The binder covers a largely helical face of a DUF4253 domain-containing protein from Cyanophyceae. Leucine and isoleucine side chains give this surface a hydrophobic center, bordered by glutamines, aspartates and a tryptophan on a neighboring strand. The binder is a nanobody (VHH) of 117 residues.

Target sequence: MMKHMDLNQAFNQIRTLGTNGINCDVTTENIIERLSTWSKNFEFDVLEIDYATVKLAFKTMPKELRKFCEEVYEFCPDTIDQGYGCLMDLIEIAEAHGQQIPPENLELMEGLDPDSDDFGLEVMQRDLLRTKTLTLWWD

Starting nanobody sequence: EVQLVESGGGLVQPGGSLRLSCVGSGRTSRIKAMGWYRQAPGQEPEFLARIDRTGDAEYADSVKGRFTISRDLAKSTVYLQMDYLKPEDTAVYYCNALFRIGNLEAWGQGTQVTVSS

Predicted starting complex, target first:
């Protein structure tokens, strides 16, 4: 049903929707420029675009994945601060509501210290390698 | 810390309508979709509807045409409009939030809907 968009199609849709993270001082043009810069480094398609979200599918992975994840965190802090860095908090919430935790969450954390400064970035790296997708959001 | 609070439940006669609300608070940027389930005594929870941040909605076949999910784009609030209610709709209705990673969820405390003469 949903098709991968090439970069030109994605940029046109981002401009048309006015996709931005204005609450985080990220403009529509900032997003387009960042994706354009990344496209010089690795290949990807855009899977989803909405008013404050962009989802990518990697065709090739960035050469230095850890450094890429650091760039993602700088550009889109919620990926760590409300996402991967909070995985333990999200698990606790889900357990408190009786959810049996999907086992891939435990695999993402295996061997990691949840209190380390690197926890979120390590979990992100593992999940990007596993899923070959990245979601950015600024809402 | 994400909290979901439902409201709008109550007693209604068959054929009547109710509108449920669910207000999310706390770190709501963690949420990618919100929805509604219900559970009658002695039964398993039943999915009813879900809406994502783009406004795309999904419904269970059992409620299509009678229930409508919507959201307030400016707030982490979702609504369930329930029309032509039947006694079989009697249940506790739960708000649900699906987080952006991990396929992890949070739930509200539930609101009772009773459809009776």
């Amino acid at each position: 049903m949903m098709k991968h968009m090439d970069l030109n199609q994605a940029f046109n849709q981002i401009r048309t929707l006015g996709t931005n993270g204005i609450n985080c001082d990220v403009t529509t043009e900032n997003i387009i420029e960042r994706l354009s810069t990344w496209s010089k480094n690795f290949e990807f398609d855009v899977l989803e675009i909405d008013y404050a979200t962009v989802k990518l599918a990697f065709k090739t992975m960035p050469k230095e994945l850890r450094k890429f994840c650091e760039e993602v965190y700088e550009f889109c802090p919620d990926t760590i601060d409300q996402g991967y860095g909070c995985l333990m908090d999200l698990i606790e919430i889900a357990e408190a509501h009786g959810q049996q935790i999907p086992p891939e969450n435990l695999e993402l954390m295996e061997g990691l210290d949840p209190d380390s400064d690197d926890f979120g970035l390590e979990v992100m790296q593992r999940d990007l390698l596993r899923t070959k997708t990245l979601t950015l959001w600024w809402d | 810390e994400v909290q979901l609070v439902e409201s709008g439940g109550g007693l209604v006669q068959p054929g009547g309508s109710l509108r449920l609300s669910c207000v999310g608070s706390g770190r709501t940027s963690r949420i990618k979709a919100m929805g509604w389930y219900r559970q009658a005594p002695g039964q398993e929870p039943e999915f009813l509807a879900r809406i994502d941040r783009t406004g795309d909605a999904e419904y269970a076949d059992s409620v299509k045409g009678r229930f409508t999910i919507s959201r307030d784009l400016a707030k982490s609030t979702v609504y369930l409009q329930m029309d032509y209610l039947k006694p079989e709709d009697t249940a506790v209705y739960y708000c649900n939030a699906l987080f952006r990673i991990g396929n992890l969820e949070a739930w509200g405390q539930g609101t009772q809907v009773t459809v009776s003469s």

All structures and binding effects here are computed, not measured. Residues are numbered sequentially along each chain, not by an antibody scheme, and mutations always refer to the binder.

## Variant 1: positions 29 and 32

Against the target, the p.Ser29Glu + p.Lys32Asn variant is predicted to perform better than the starting design. In CDR1, Ser29 makes a backbone hydrogen bond to target Trp137, whereas Glu29 rests against target Gln82. Position 32 has no stable contact in either form. Binder Val2, Glu105 and Trp107 gain contacts with target Ile93, Gln99 and His97, respectively, suggesting a subtle reseating. Both mutations carry forward in the best design so far.

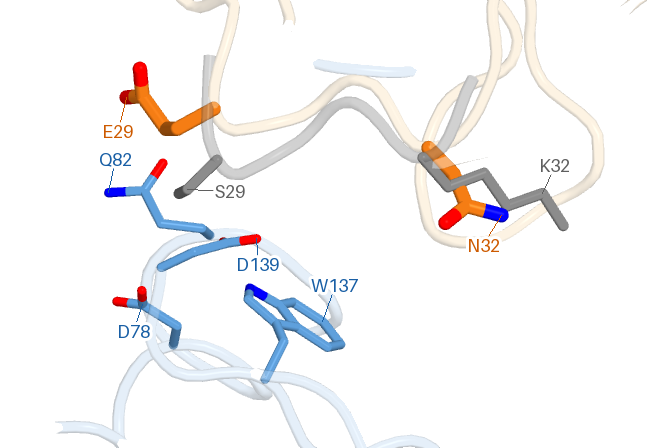
The p.Ser29Glu + p.Lys32Asn sites near target Gln82 and Trp137, with old side chains gray, new ones orange and target residues blue. Throughout, dashed lines are the polar contacts of just the one model drawn; the text follows the consensus of the predictions, so the two can differ.

## Variant 2: positions 98 and 101

If the binder takes on p.Leu98Ala + p.Ile101Val, its predicted engagement with the target is preserved. In CDR3, position 98 makes no lasting contact before or after. Ile101 lies against target Gly83, Tyr84, Leu87 and Leu90, while the shorter valine reaches only the first two. Neither mutation is kept.

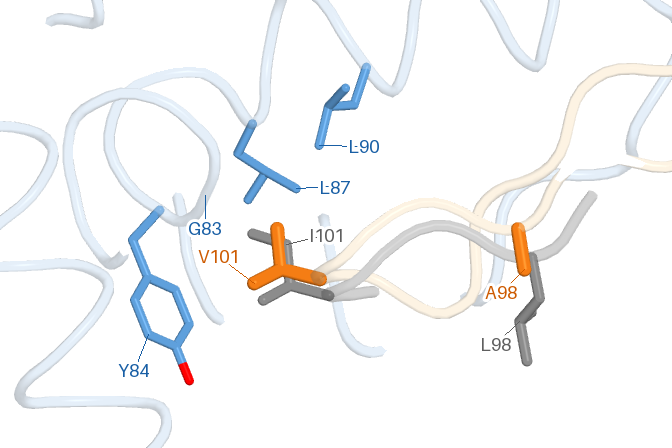
The p.Leu98Ala + p.Ile101Val variant, with target Gly83, Tyr84, Leu87 and Leu90.

## Variant 3: position 101

Modelled binding after p.Ile101Val alone remains comparable. Valine again loses target Leu87 and Leu90 while holding Gly83 and Tyr84, so a smaller branched hydrophobic side chain appears sufficient. With no gain, Ile101 stays.

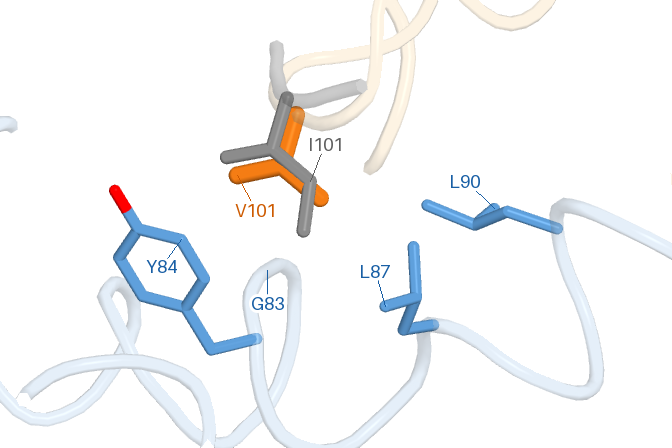
The p.Ile101Val site beside target Gly83, Tyr84, Leu87 and Leu90.

## Variant 4: positions 29 and 101

The p.Glu29Ser + p.Ile101Val variant is predicted to perform worse than the best design so far. Ser29 leaves target Gln82, recovers its backbone bond to Trp137 and touches Asp139, while binder Val2 loses target Ile93. Val101 sheds the same leucine contacts as before. Since valine alone is neutral, the decline points to position 29, and Glu29 is retained.

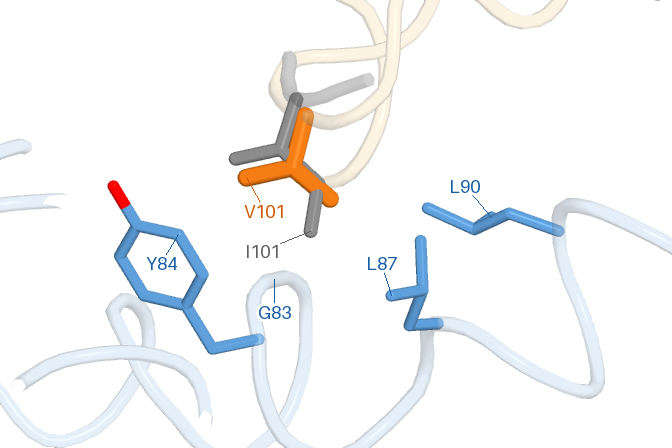
Position 101 in p.Glu29Ser + p.Ile101Val, with target Gly83, Tyr84, Leu87 and Leu90.

## Variant 5: position 100

With p.Arg100Tyr, engagement is expected to be preserved. Arg100 in CDR3 lies on target Trp137 and forms a salt bridge with Asp139. Tyrosine gives up the bridge but keeps Trp137 and adds target Gln82, while binder Thr54 gains a hydrogen bond to target Asp50. These gains may offset the lost charge pair. The mutation is not adopted.

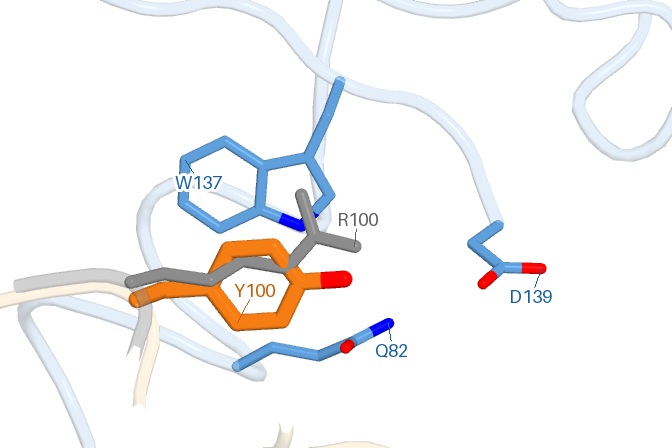
The p.Arg100Tyr site among target Gln82, Trp137 and Asp139.

## Variant 6: position 102

Predicted binding deteriorates after p.Gly102Leu. Gly102 in CDR3 hydrogen-bonds through its backbone to target Asn105. Leucine replaces that bond with side-chain packing on target Leu87, Asn105 and Leu108, but binder Arg30, Ile101 and Leu104 lose target Leu90, Leu87 and Ile101, respectively. The added bulk probably displaces the loop, and glycine stays.

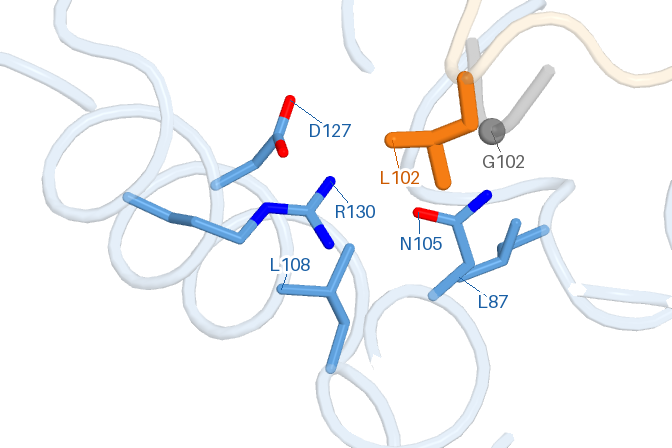
The p.Gly102Leu site near target Leu87, Asn105 and Leu108.

## Variant 7: positions 53 and 100

The p.Arg53Thr + p.Arg100Pro variant performs worse in the prediction than the best design so far. Arg53 in CDR2 and Arg100 both form salt bridges with target Asp139. Thr53 only grazes that aspartate, Pro100 retains just target Trp137, and binder Glu105 loses its packing on target Gln99. Either the loss of both bridges or proline's backbone constraint could be responsible. The pair is discarded.

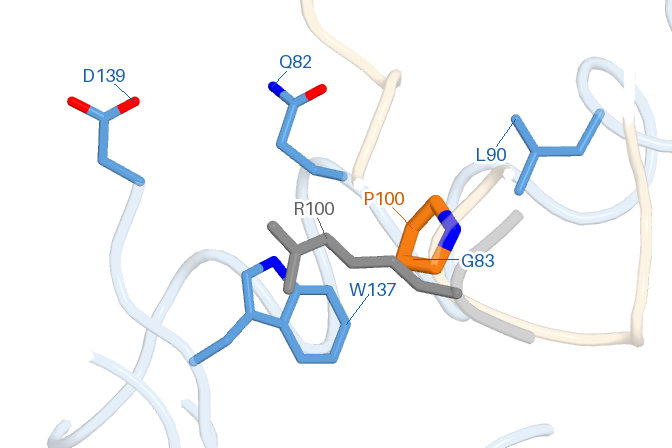
Position 100 in p.Arg53Thr + p.Arg100Pro, with target Gln82, Trp137 and Asp139.

## Variant 8: positions 30 and 104

If the binder takes on p.Arg30Pro + p.Leu104Pro, its engagement will likely be severely impaired. Arg30 in CDR1 normally hydrogen-bonds to target Gln82 and lies on Cys86 and Leu90. Leu104 in CDR3 nestles among target Leu90, Ile91, Ala94, Ile101 and Asn105. The variant has no reliable modelled placement and is dropped. Prolines could both remove packing and distort the loops.

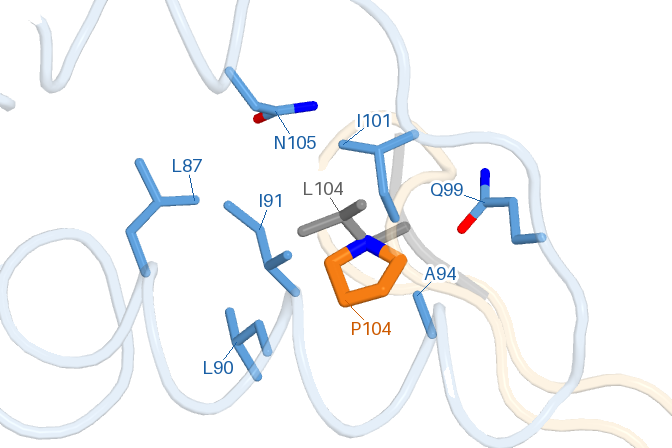
Position 104 of p.Arg30Pro + p.Leu104Pro, overlaid on the earlier pose near target Leu90, Ile91, Ala94 and Ile101.

## Variant 9: positions 30 and 32

Computed binding remains comparable after p.Arg30Met + p.Asn32Glu. Methionine keeps arginine's packing on target Cys86 and Leu90 without the hydrogen bond to Gln82, suggesting that the nonpolar stretch of the side chain is the useful part. Position 32 still has no steady partner, and binder Glu105 stops packing on target Gln99. Neither mutation is kept.

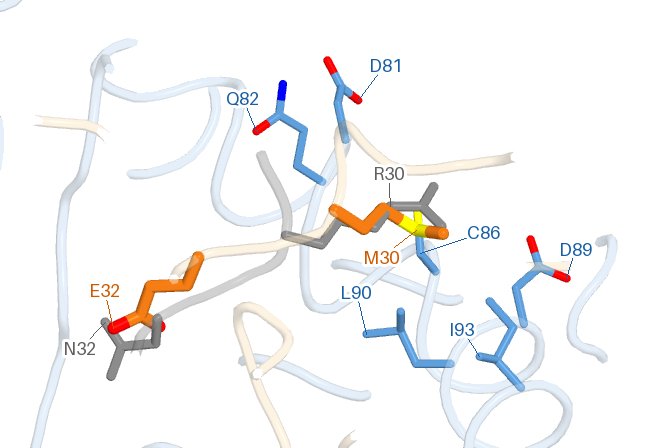
The p.Arg30Met + p.Asn32Glu variant, with target Gln82, Cys86 and Leu90.

## Variant 10: position 53

The p.Arg53Ser variant is predicted to perform on par with the best design so far. Serine abandons the salt bridge and packing with target Asp139 and only brushes target Asp50 and Thr53. This bridge seems dispensable, perhaps because binder Arg100 can still pair with Asp139. The design is unchanged.

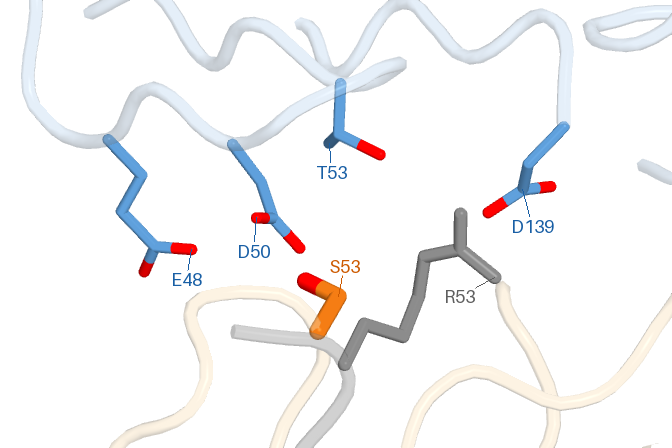
The p.Arg53Ser site near target Asp50, Thr53 and Asp139.

## Variant 11: positions 100 and 102

With p.Arg100Glu + p.Gly102Asp, engagement is expected to be greatly impaired. No dependable pose emerges, and the pair is rejected. Glutamate replaces a partner of target Asp139 with a like charge, while aspartate adds bulk and charge where glycine bonds to target Asn105. Repulsion and crowding are both plausible causes.

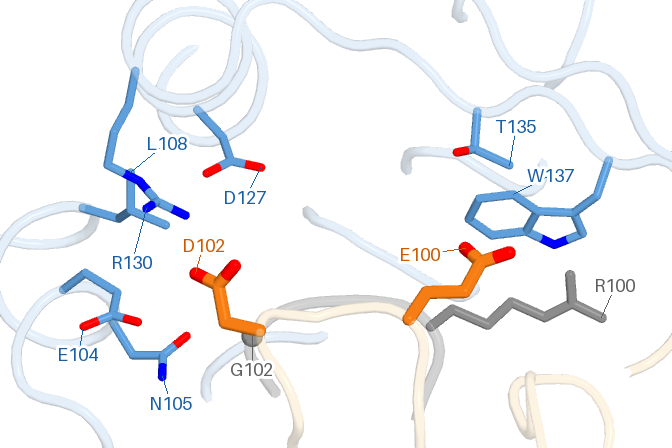
The p.Arg100Glu + p.Gly102Asp variant overlaid on the earlier pose, near target Glu104, Asn105 and Trp137.

## Variant 12: positions 104 and 105

Predicted binding deteriorates sharply after p.Leu104Arg + p.Glu105Trp. The complex cannot be modelled with confidence, and neither mutation is kept. Arginine would bring charge into the hydrophobic patch around target Leu90 and Ile91. Tryptophan might also disturb the backbone hydrogen bond and packing between binder Glu105 and target Gln99.

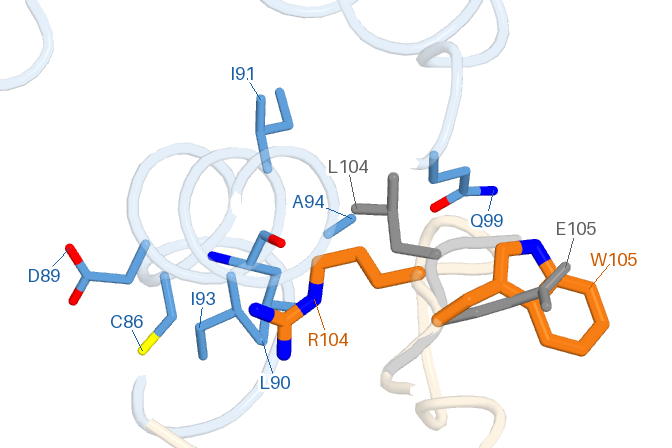
The p.Leu104Arg + p.Glu105Trp variant overlaid on the earlier pose, near target Leu90, Ile91, Ala94 and Gln99.

## Variant 13: positions 101 and 104

The p.Ile101Trp + p.Leu104Arg variant is predicted to perform far worse than the best design so far. It finds no convincing pose and is set aside. Both original side chains meet target Leu90, so a large ring and a charge arrive on the same nonpolar surface. Arg104 is shared with the previous variant, making it a suspect, though it is never tested alone.

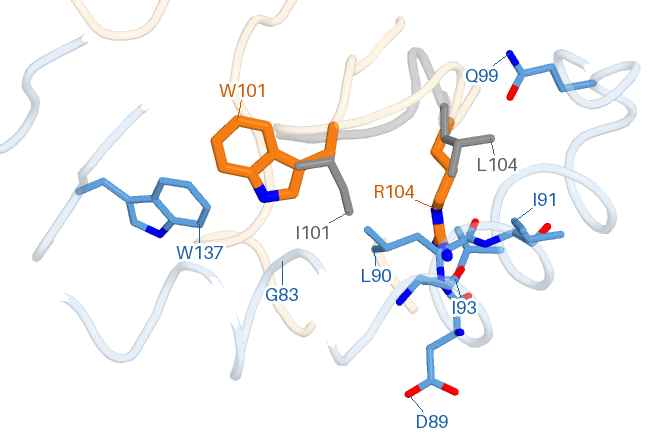
The p.Ile101Trp + p.Leu104Arg variant overlaid on the earlier pose, near target Gly83, Leu87, Leu90 and Ile91.

## Variant 14: position 30

If the binder takes on p.Arg30Leu, its engagement will likely be greatly enhanced. Leucine keeps target Cys86 and Leu90 and packs against Gln82, whose hydrogen bond passes from binder Arg30 to Arg100. A compact nonpolar side chain probably suits this spot better than a long charged one. Methionine, tested alongside Glu32, gives no such gain, so shape may matter as well as hydrophobicity. This becomes the best design so far.

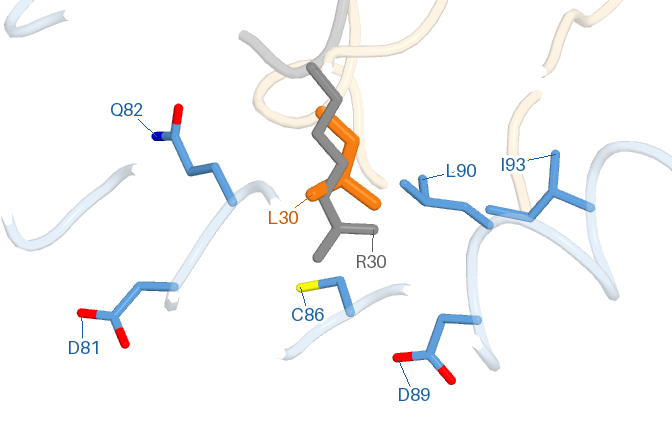
The p.Arg30Leu site against target Gln82, Cys86 and Leu90.

## Variant 15: positions 53 and 104

Modelled binding deteriorates steeply after p.Arg53Leu + p.Leu104Tyr. No trustworthy placement is found, and the pair is dropped. Leu53 cannot form a salt bridge with target Asp139, but serine's earlier tolerance there shifts suspicion toward Tyr104. Its polar-tipped ring may not fit where leucine meets target Leu90, Ile91 and Ala94.

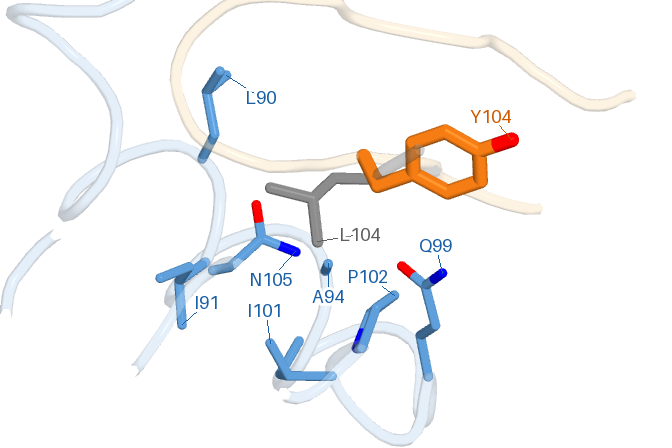
Position 104 of p.Arg53Leu + p.Leu104Tyr, overlaid on the earlier pose near target Leu90, Ile91, Ala94 and Ile101.

## Variant 16: position 103

The p.Asn103Trp variant is expected to perform far worse than the best design so far. Tryptophan keeps this CDR3 position's backbone bond to target Gln99 and adds packing on target Leu87, Ile91, Ile101, Asn105 and Leu108. However, binder Arg100 and Gly102 lose their hydrogen bonds to target Gln82 and Asn105, and Leu104 leaves target Ala94. The ring seems to win its contacts by unseating its neighbors. Asn103 stays.

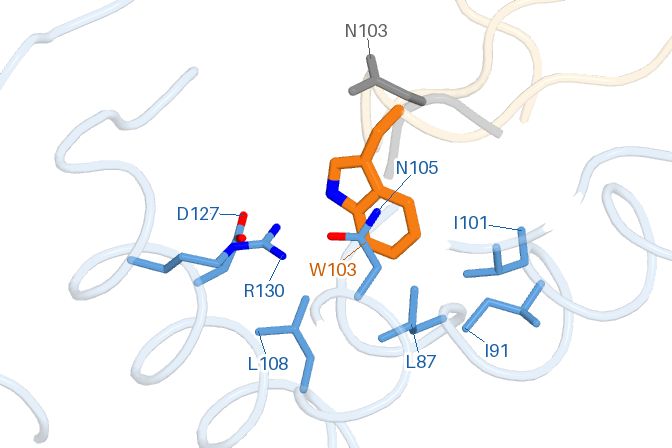
The p.Asn103Trp site among target Leu87, Ile91, Ile101, Asn105 and Leu108.

## Variant 17: positions 56 and 100

With p.Asp56Ser + p.Arg100Tyr, predicted engagement is preserved. Ser56 in CDR2 removes a negative charge near target Asp50 and makes only glancing contact. Tyr100 still packs on target Gln82 and Trp137 but lacks arginine's hydrogen bond to Gln82 and bridge to Asp139. Neither polar interaction appears essential, and easing the repulsion brings no net benefit here. Neither mutation is kept.

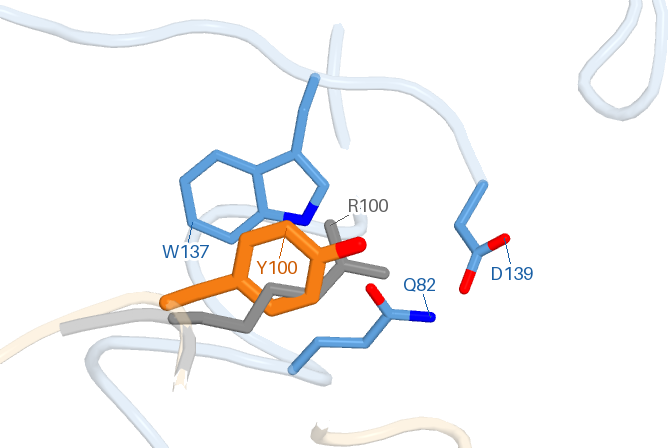
Position 100 in p.Asp56Ser + p.Arg100Tyr, with target Gln82, Trp137 and Asp139.

## Variant 18: positions 54 and 101

Computed binding remains comparable after p.Thr54Gly + p.Ile101Val. Glycine gives up threonine's hydrogen bond and packing with target Asp50, and valine again holds only target Gly83 and Tyr84. The CDR2 contact apparently contributes little. The design is unchanged.

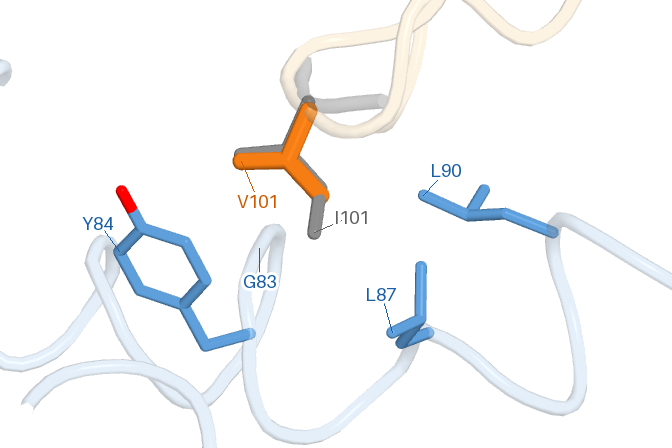
Position 101 in p.Thr54Gly + p.Ile101Val, with target Gly83, Tyr84, Leu87 and Leu90.

## What this target wants from a binder

The best design overall is variant 14, carrying p.Ser29Glu + p.Arg30Leu + p.Lys32Asn. It has a confidently modelled interface and is predicted to bind far better than the starting design.

Final nanobody sequence: EVQLVESGGGLVQPGGSLRLSCVGSGRTELINAMGWYRQAPGQEPEFLARIDRTGDAEYADSVKGRFTISRDLAKSTVYLQMDYLKPEDTAVYYCNALFRIGNLEAWGQGTQVTVSS

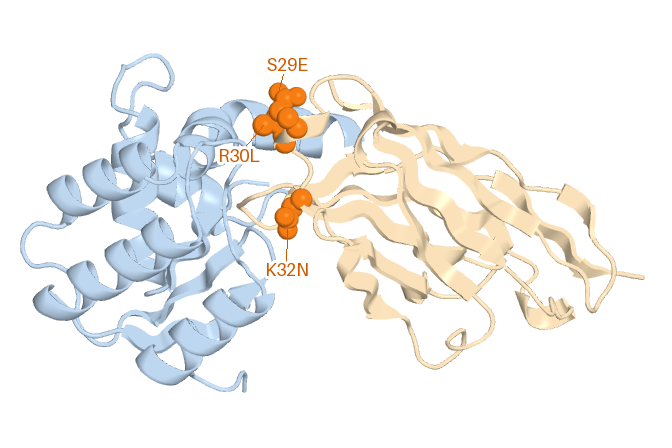
The final complex, with the target pale blue, the binder pale orange and side chains that differ from the start as orange spheres.

The predictions favor closely fitted hydrophobic side chains around target Leu90, supplied by binder Leu30, Phe99, Ile101 and Leu104. Leucine at 30 gives the clearest gain, and position 101 accepts isoleucine or valine. Phe99 is never varied. Leu104 looks worth preserving, since every variant replacing it fares far worse, although each carries a second mutation. Glutamate is favored over serine at 29, for reasons the contacts leave unclear, as it has no steady partner in the final complex.

Backbone hydrogen bonds from binder Gly102, Asn103, Glu105 and Trp107 to target Asn105, Gln99 and His97 appear to hold this arrangement in place. The predictions favor keeping Gly102 and Asn103, where larger hydrophobic residues add contacts at their neighbors' expense.

The polar rim is more forgiving. Binder position 100 accepts arginine or tyrosine against target Trp137, and positions 53, 54 and 56 tolerate small residues. Either salt bridge to target Asp139 can go, but retaining one is prudent. The combinations to avoid are those that put proline into the contact loops, acidic residues at 100 and 102, or charge and large rings into the hydrophobic center.